The starting design is an antibody Fv set against a DUF6455 domain-containing protein from Phyllobacteriaceae, meeting both the target's N-terminal helix and a second helical stretch. All structures and binding outcomes here are computational predictions, not measurements.

Target sequence: MGYFKLLDRISNRADLMERMMRKLGVREAVTQMPDAPSVMRNATIRCVSCSHSKECASWLDAATAPAHAPGYCRNRELFEFVADA

Starting design: VH: QVQLVESGGGVVRPGRSLRLSCAASGFTFSRYDMNWVRQAPGKGLEWVAYISDDGSEKYYRDSVKGRFTISRDDSKNTLYLQMNSLRTEDTAVYYCARDNYNEEDDDNPDLGMAVWGLGTTVTVSS VL: DIVMTQSPLSLSVTPGEPASISCRSSQSFKNPYDIQLIDWYLQKPGHSPQLLIYLAMMRASGVPDRFSGSGSGTEYTLKISRVEAEDVGVYYCMQVGPYPYTFGQGTKLEIK

Computed backbone of the complex, before any changes:
């Protein structure tokens, strides 16, 4: 991947991850985890590597107060963990 | 069935030219960024050049700038490396590698150079 | 140019034992989440290189889960939890941030 293409992808996927956390109501819980900078970095990397970004964006546009991330979401386990806390 | 096959290597004297080709098959060539990577005998890997999918961006390692030109012909599914003013230190196996990123195909799983050719050998000696 | 420095340069491992390979970059990568623009490649004897890890931590498709990558800042690590005979070869880290792209020197892994 060209370097500038990679930077654009990181920015786009970080935005999707932020939208997902807000939609699920877990943003504060994630940012308050032990070693939150590493948790956020790893969660962002999962979104950068994700092959479902268009499906994710469409789901985010349509979902209303969802209880769970979509099954394809690589951050689903993280979000479930913090929601239970 | 995704495949890259390099050709055009050979034995040449310093100061001569060679053109390497990389024939692509099993995928939509025009959608992918491409790289050349070389390996001198008994040595490590060395990145040589990059070309974007639309051909608008090209980058080179400093030691080959002005001597090597990366290009692509999407109608022939072929990547090229024109190597002019060859030096003995250019002696290596040359690999073409496909960058796996394609924004239009969410089904490609990996980022990075996930597809490599078998290499073609360039020997520059006096 | 970003210099990538690997250690050790050679590693001899008993089958079933863990292995760890380090890679250090001469500068960190600039982005909002400290995402490491690092790939790991394996070149088995007589073969072309193959992608193992991208973005410092993501396993490429078909790579066994005994391989893992980690790192932050300028320090990166490839770990093999239990070395198998098929893991023999030379491992390279590669920075894929600013041009020119650069490889480490390689780490040769052998079976004891």
């Amino acid at each position: 991947m060209g370097y500038f293409k990679l930077l654009d992808r990181i920015s786009n996927r970080a935005d999707l991850m932020e939208r997902m956390m807000r939609k699920l109501g877990v943003r504060e819980a994630v940012t308050q985890m032990p070693d939150a900078p590493s948790v956020m970095r790893n969660a962002t990397i999962r979104c950068v590597s994700c092959s479902h970004s268009k499906e994710c964006a469409s789901w985010l546009d349509a979902a209303t107060a969802p209880a769970h991330a979509p099954g394809y979401c690589r951050n689903r386990e993280l979000f479930e963990f913090v929601a239970d806390a | 069935q995704v495949q890259l096959v390099e050709s055009g290597g050979g034995v040449v004297r310093p100061g001569r030219s060679l053109r390497l080709s990389c024939a692509a098959s099993g995928f939509t060539f025009s959608r992918y960024d491409m790289n050349w990577v070389r390996q001198a005998p008994g040595k490590g890997l060395e990145w040589v050049a990059y070309i974007s999918d639309d051909g608008s961006e090209k980058y080179y390692r400093d030691s080959v700038k002005g001597r090597f030109t990366i290009s692509r012909d999407d109608s022939k599914n072929t990547l090229y490396l024109q190597m002019n003013s060859l030096r003995t230190e250019d002696t290596a196996v040359y690999y073409c590698a496909r960058d796996n990123y394609n924004e239009e195909d969410d089904d490609n799983p990996d980022l990075g150079m996930a597809v490599w050719g078998l290499g073609t050998t360039v020997t520059v000696s006096s | 140019d970003i210099v990538m420095t690997q250690s050790p340069l050679s590693l001899s491992v008993t089958p079933g034992e863990p292995a760890s390979i380090s890679c250090r970059s001469s500068q960190s990568f600039k982005n909002p989440y400290d995402i490491q623009l690092i790939d790991w490649y394996l070149q088995k004897p007589g073969h072309s290189p193959q992608l193992l890890i991208y973005l410092a931590m993501m396993r490429a498709s078909g790579v066994p889960d005994r391989f893992s990558g980690s790192g932050s800042g300028t320090e990166y690590t490839l770990k093999i939890s239990r070395v198998e005979a098929e893991d023999v070869g030379v491992y390279y880290c590669m920075q894929v941030g600013p041009y020119p792209y650069t490889f480490g020197q390689g780490t040769k892994l052998e079976i004891k």

Numbering is sequential along each chain. Heavy-chain D33 and D53 form salt bridges with target K5, while heavy-chain Y101 lies against target M1, K5 and R9. The light chain supplies a largely hydrophobic surface: its L37 meets target Y3 and L6, and its I35, L55, M57 and M58 surround target I45. Each trial modifies the best design so far, called the baseline.

The binder with heavy-chain D33F/Y101Q and light-chain M57Q is predicted to be a weaker hit than the baseline. Heavy-chain F33 still touches target K5 but cannot pair with its charge, and heavy-chain Q101 trades broad packing for a backbone hydrogen bond with target R9. Light-chain Q57 adds hydrogen bonds to target R41 and N42, apparently without making up the difference.

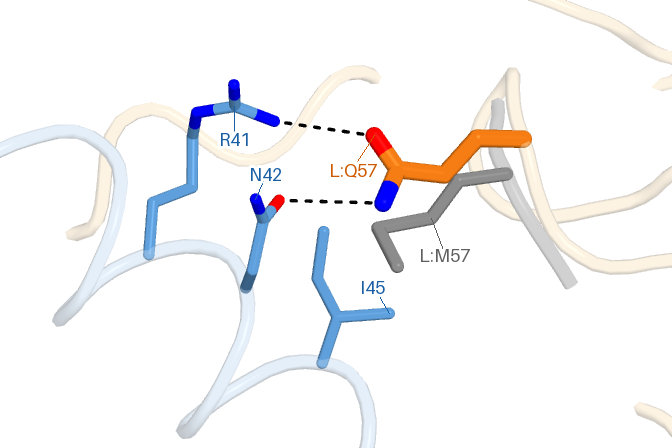
Light-chain M57Q beside target R41, N42 and I45, with the old side chain gray, the new one orange and target residues blue. Dashes in these pictures mark polar contacts in a single prediction; the discussion ignores those that don't recur across predictions.

The heavy-chain D106Y and light-chain M57H/V96Y variant is predicted to bind the target worse. Heavy-chain Y106 leaves target S51, and light-chain H57 only grazes target I45, where methionine had rested on both I45 and N42. These losses may outweigh the new packing of light-chain Y96 against target L6.

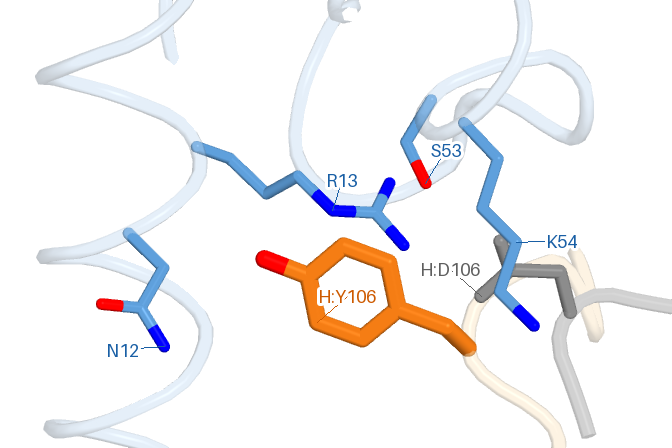
Heavy-chain D106Y near target N12, R13, S53 and K54, with the old binder laid onto the new pose.

In terms of predicted binding, heavy-chain D53S/D106G with light-chain L55Y leaves the binder on par with the baseline. The pose shifts, the salt bridges to target K5 disappear, and light-chain Y55 keeps target I45 but loses V48. New hydrogen bonds to the backbone of target M1 and G2 may compensate. As with any tie, the baseline stays.

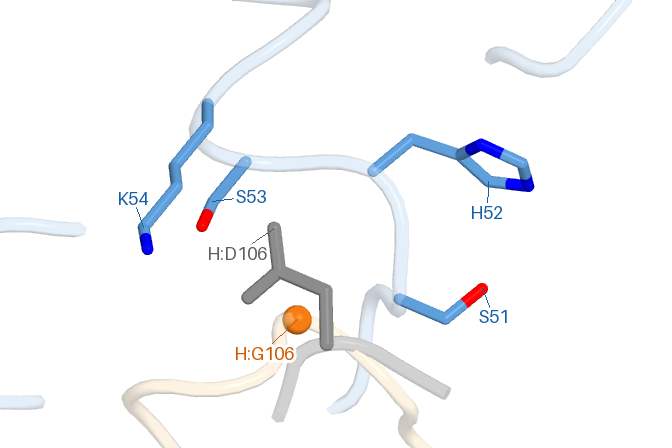
Heavy-chain D106G with target S51, H52, S53 and K54.

With heavy-chain D106E and light-chain I35L/G97I, the binder is modelled as a comparable hit. The conservative changes preserve both chemistry and partners: heavy-chain E106 stays on target S51, and light-chain L35 on target I10, T44 and I45. Light-chain I97 makes fuller contact with target Y3, with no evident net benefit.

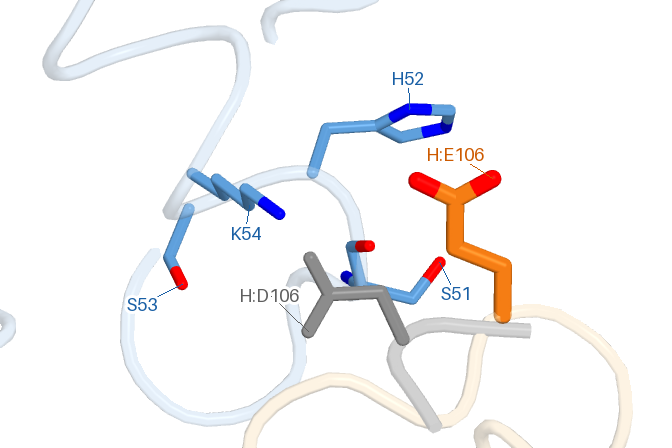
Heavy-chain D106E with target S51, H52, S53 and K54.

The heavy-chain Y101I/E103D and light-chain D34G variant is expected to bind about as well as the baseline. Heavy-chain I101 gives up most of the tyrosine's packing, while the other changed positions have little contact before or after. Heavy-chain D105 gains a hydrogen bond to the backbone of target K54, perhaps helping to balance the loss.

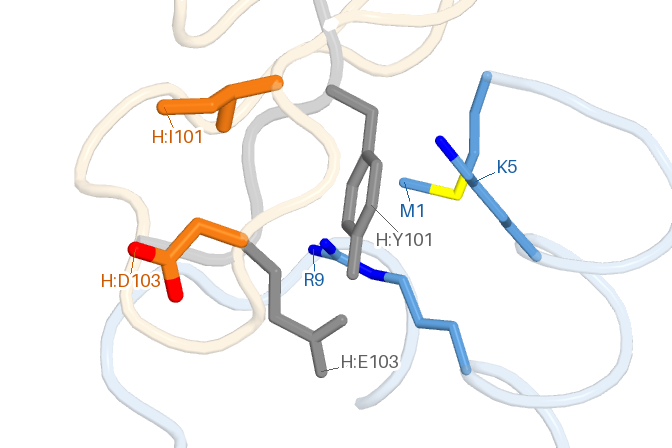
Heavy-chain Y101I/E103D with target M1, K5 and R9.

For target binding, heavy-chain N108S is predicted to make the binder superior to the baseline, and it is carried forward. Neither asparagine nor serine holds a steady contact with the target at this stage. The gain belongs to this change alone, but the contacts do not explain it.

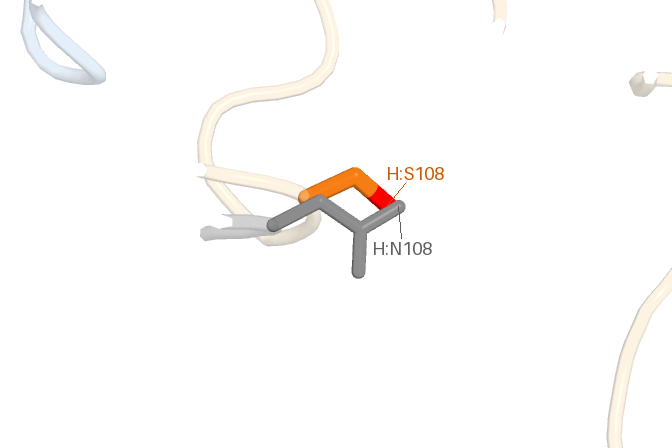
Heavy-chain N108S, with no target residue close enough to be drawn.

The binder with light-chain N31W/Y33V/P98R is computed to be a far weaker hit. In the baseline, light-chain Y33 spans target I10, S11 and A14, whereas the shorter valine reaches only I10. Light-chain R98 loses the proline's contact with target Y3, although light-chain W31 now meets that ring. Poorer nonpolar packing along the N-terminal helix is a plausible cause.

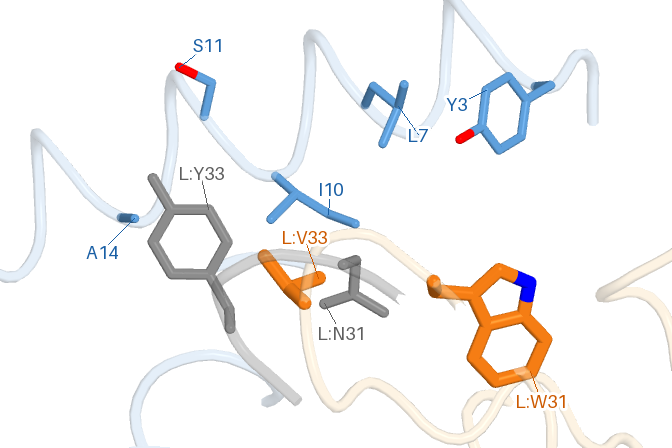
Light-chain N31W/Y33V with target Y3, L7, I10, S11 and A14.

The heavy-chain Y50T/P109L and light-chain M58N variant is predicted to bind far worse. Heavy-chain T50 no longer reaches target G2, and heavy-chain L109 loses a faint contact with target S49 and S51. Light-chain N58, shorter and more polar than methionine, only brushes target I45 and S49. Packing thus thins in both target regions, and no single change can be blamed.

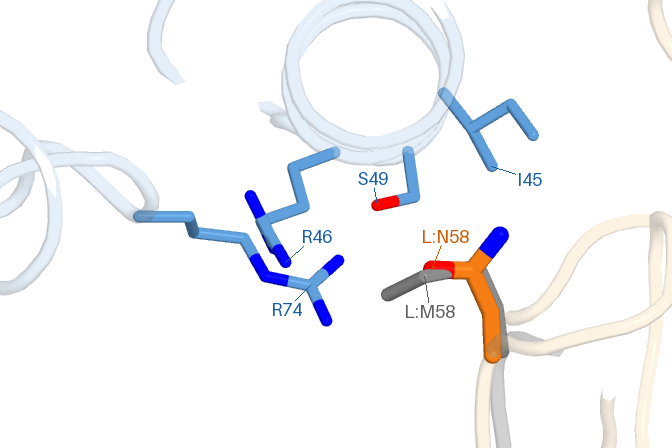
Light-chain M58N with target I45, R46, S49 and R74.

In modelled binding, heavy-chain Y101W with light-chain L37M/Y99V makes the binder inferior to the baseline. The tryptophan covers target M1, K5 and R9, and the methionine retains target Y3 and L6. However, light-chain V99 loses both packing on target Y3 and a hydrogen bond to its backbone. Heavy-chain D33 and L111 also lose contacts, possibly because the bulky tryptophan crowds them.

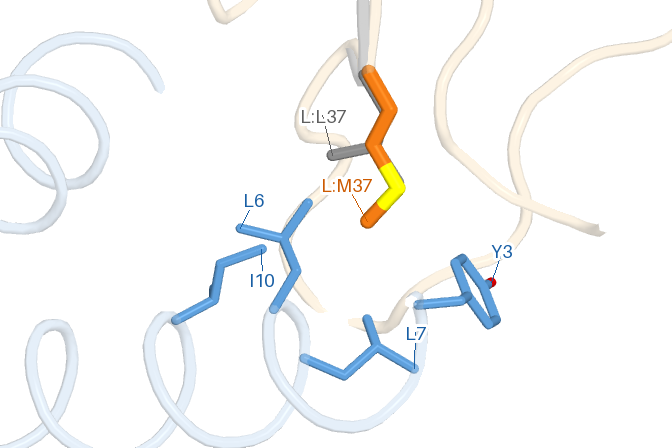
Light-chain L37M with target Y3, L6, L7 and I10.

With heavy-chain N102D and light-chain L55Y/P98Y, the binder is predicted to be a much weaker hit. Light-chain Y55 keeps target V48 but loses I45, and light-chain Y98 comes away from target Y3. Heavy-chain D102 skims target R9 without forming a salt bridge. Since light-chain L55Y appeared earlier in a neutral combination, suspicion leans toward the loss of proline.

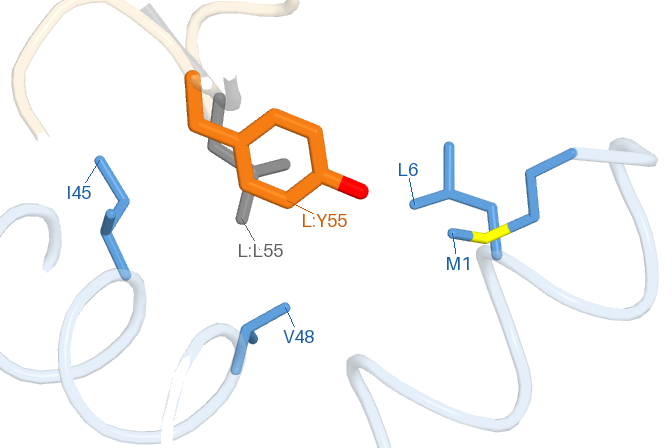
Light-chain L55Y with target M1, L6, I45 and V48.

The heavy-chain D106P and light-chain A56G/M58E variant is computed to bind better and becomes the baseline. Light-chain E58 preserves the methionine's packing against target I45 and S49 while adding a hydrogen bond to S49 and a salt bridge with target R74. Glutamate seems to offer the reach that asparagine lacked, along with a complementary charge. Heavy-chain P106 rests on target K54, and its backbone accepts hydrogen bonds from target R9 and R13. Light-chain G56 has no lasting target contact, and the credit cannot be divided among the changes.

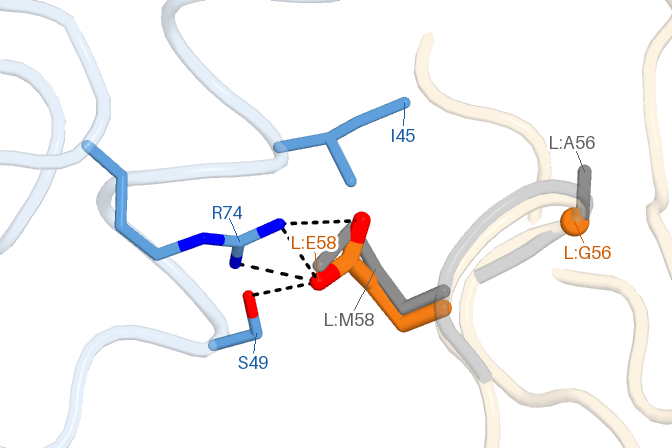
Light-chain A56G/M58E with target I45, S49 and R74.

As for light-chain Y99V alone, it leaves predicted binding on par with the baseline. The packing and backbone hydrogen bond with target Y3 vanish again, so they appear dispensable here. This suggests that the earlier setback involving this valine owed more to its companion changes, although the baseline has since moved on.

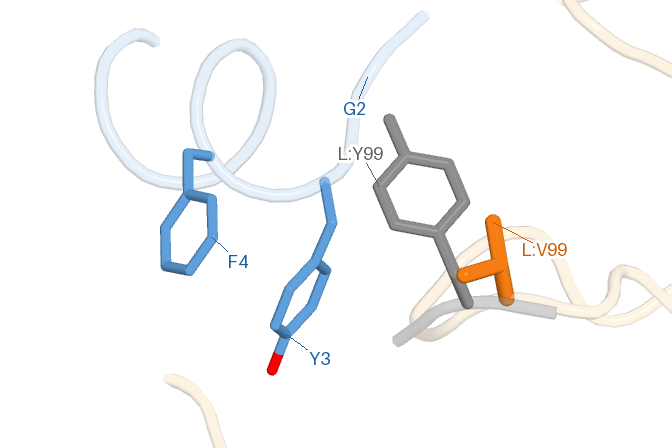
Light-chain Y99V with target G2, Y3 and F4.

The binder with light-chain D34G is expected to be a comparable hit. Aspartate and glycine both make only glancing contact with target R41. A nearby opposite charge probably contributes little when it is so loosely engaged.

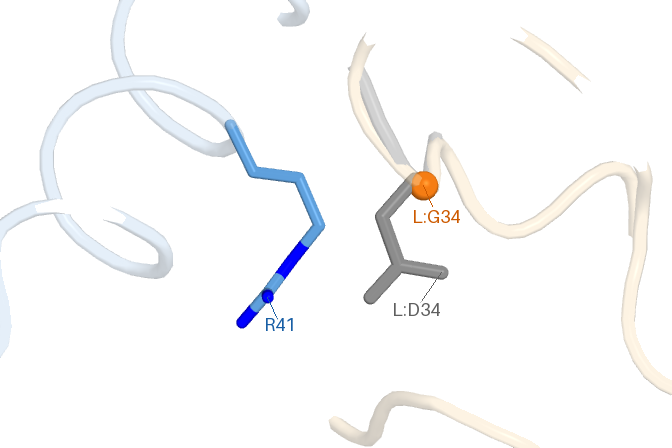
Light-chain D34G with target R41.

The heavy-chain Y101L and light-chain V96K/P100S variant is predicted to bind better and is carried forward. Heavy-chain L101 settles against target K5 and L6 in place of the tyrosine's M1, K5 and R9, a setting that suits an aliphatic side chain. Heavy-chain Y50 and Y59 gain packing against target M1, and heavy-chain E103 against target K5, while some hydrogen bonds to the N-terminal backbone are lost. Light-chain K96 and S100 scarcely touch the target. Repacking around the N-terminus may explain the gain, but any of the changes could drive it.

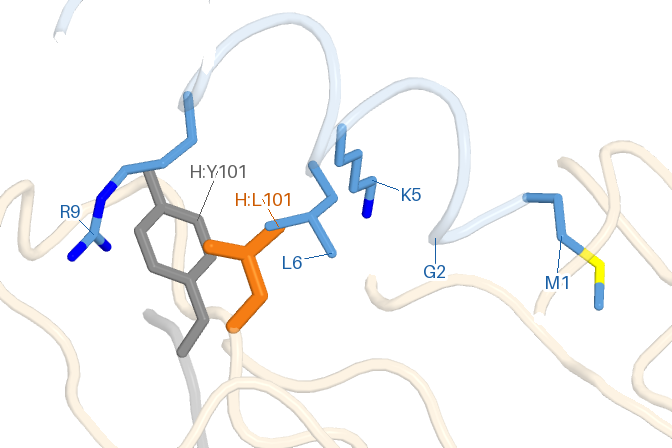
Heavy-chain Y101L with target M1, G2, K5, L6 and R9.

In terms of computed binding, light-chain P98W makes the binder far inferior to the baseline. Tryptophan touches target Y3 and F4 just as proline did, so the local contacts do not explain the drop. Farther away, heavy-chain E103 loses its salt bridge with target K5, and heavy-chain E104 gains one with target R13. The compact, rigid proline may hold a loop shape on which the wider interface depends, which would also fit the arginine and tyrosine results.

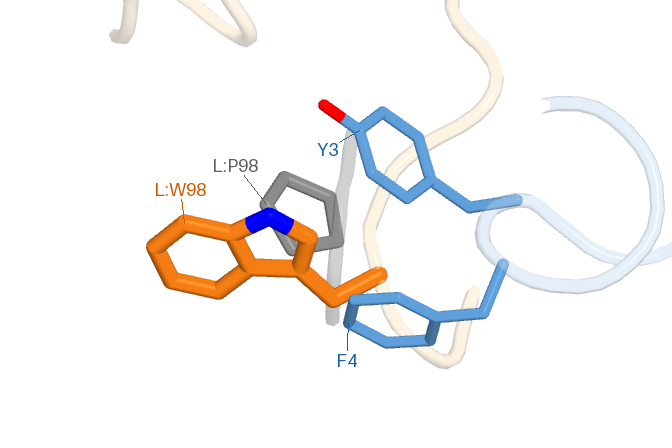
Light-chain P98W with target Y3 and F4.

The binder with heavy-chain D53S/E103Y/S108T is modelled as a comparable hit to the baseline. Removing the acids removes their salt bridges to target K5, although heavy-chain Y103 still lies against it. Relief of repulsion between heavy-chain E103 and target D8 may offset that loss. Heavy-chain T108 keeps the backbone hydrogen bond to target R9 but loses the side-chain one.

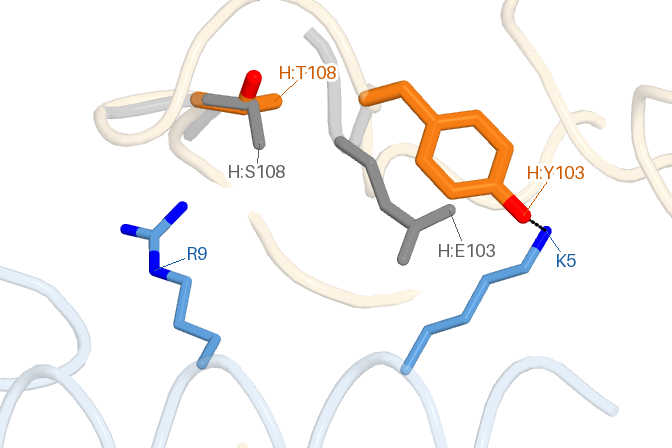
Heavy-chain E103Y/S108T with target K5 and R9.

The best design overall carries heavy-chain Y101L/D106P/N108S and light-chain A56G/M58E/V96K/P100S. It is predicted to bind far better than the starting design, and its interface is modelled with confidence.

Final design: VH: QVQLVESGGGVVRPGRSLRLSCAASGFTFSRYDMNWVRQAPGKGLEWVAYISDDGSEKYYRDSVKGRFTISRDDSKNTLYLQMNSLRTEDTAVYYCARDNLNEEDPDSPDLGMAVWGLGTTVTVSS VL: DIVMTQSPLSLSVTPGEPASISCRSSQSFKNPYDIQLIDWYLQKPGHSPQLLIYLGMERASGVPDRFSGSGSGTEYTLKISRVEAEDVGVYYCMQKGPYSYTFGQGTKLEIK

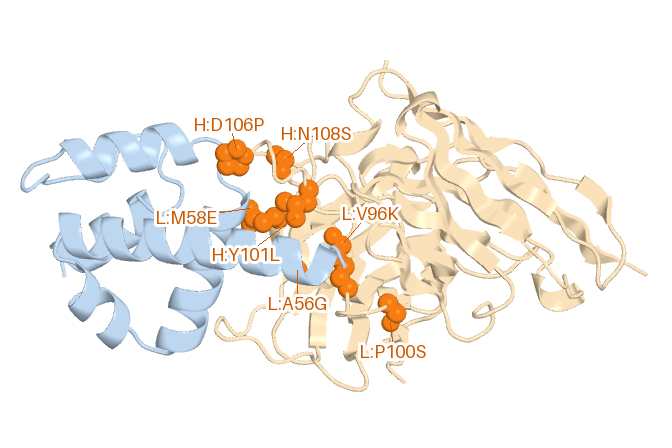
The whole final complex, with the target pale blue, the binder pale orange and side chains that differ from the start as orange spheres.

The predictions favor a binder that covers both helical regions with nonpolar side chains. Along the N-terminal helix, that means proline at light-chain 98 against target Y3 and F4, leucines at light-chain 37 and heavy-chain 101 against target L6, and the long reach of light-chain Y33 across target I10 to A14. Aromatic heavy-chain Y50 and Y59 cover target M1, while light-chain I35, L55 and M57 enclose target I45.

The favored polar contacts include a long acidic side chain at light-chain 58 reaching target S49 and R74, and proline and serine at heavy-chain 106 and 108 in a loop that hydrogen-bonds to target R9 and R13. Heavy-chain D33 supplies an acid for target K5, whereas heavy-chain D53 appears replaceable, as do light-chain D34 and Y99.

The clearest thing to avoid is a bulky replacement for light-chain P98. Shortening light-chain Y33 or heavy-chain Y50, placing a polar residue at light-chain 57, or placing a short one at light-chain 58 also accompanies weaker predicted binding, although that evidence comes only from combined changes.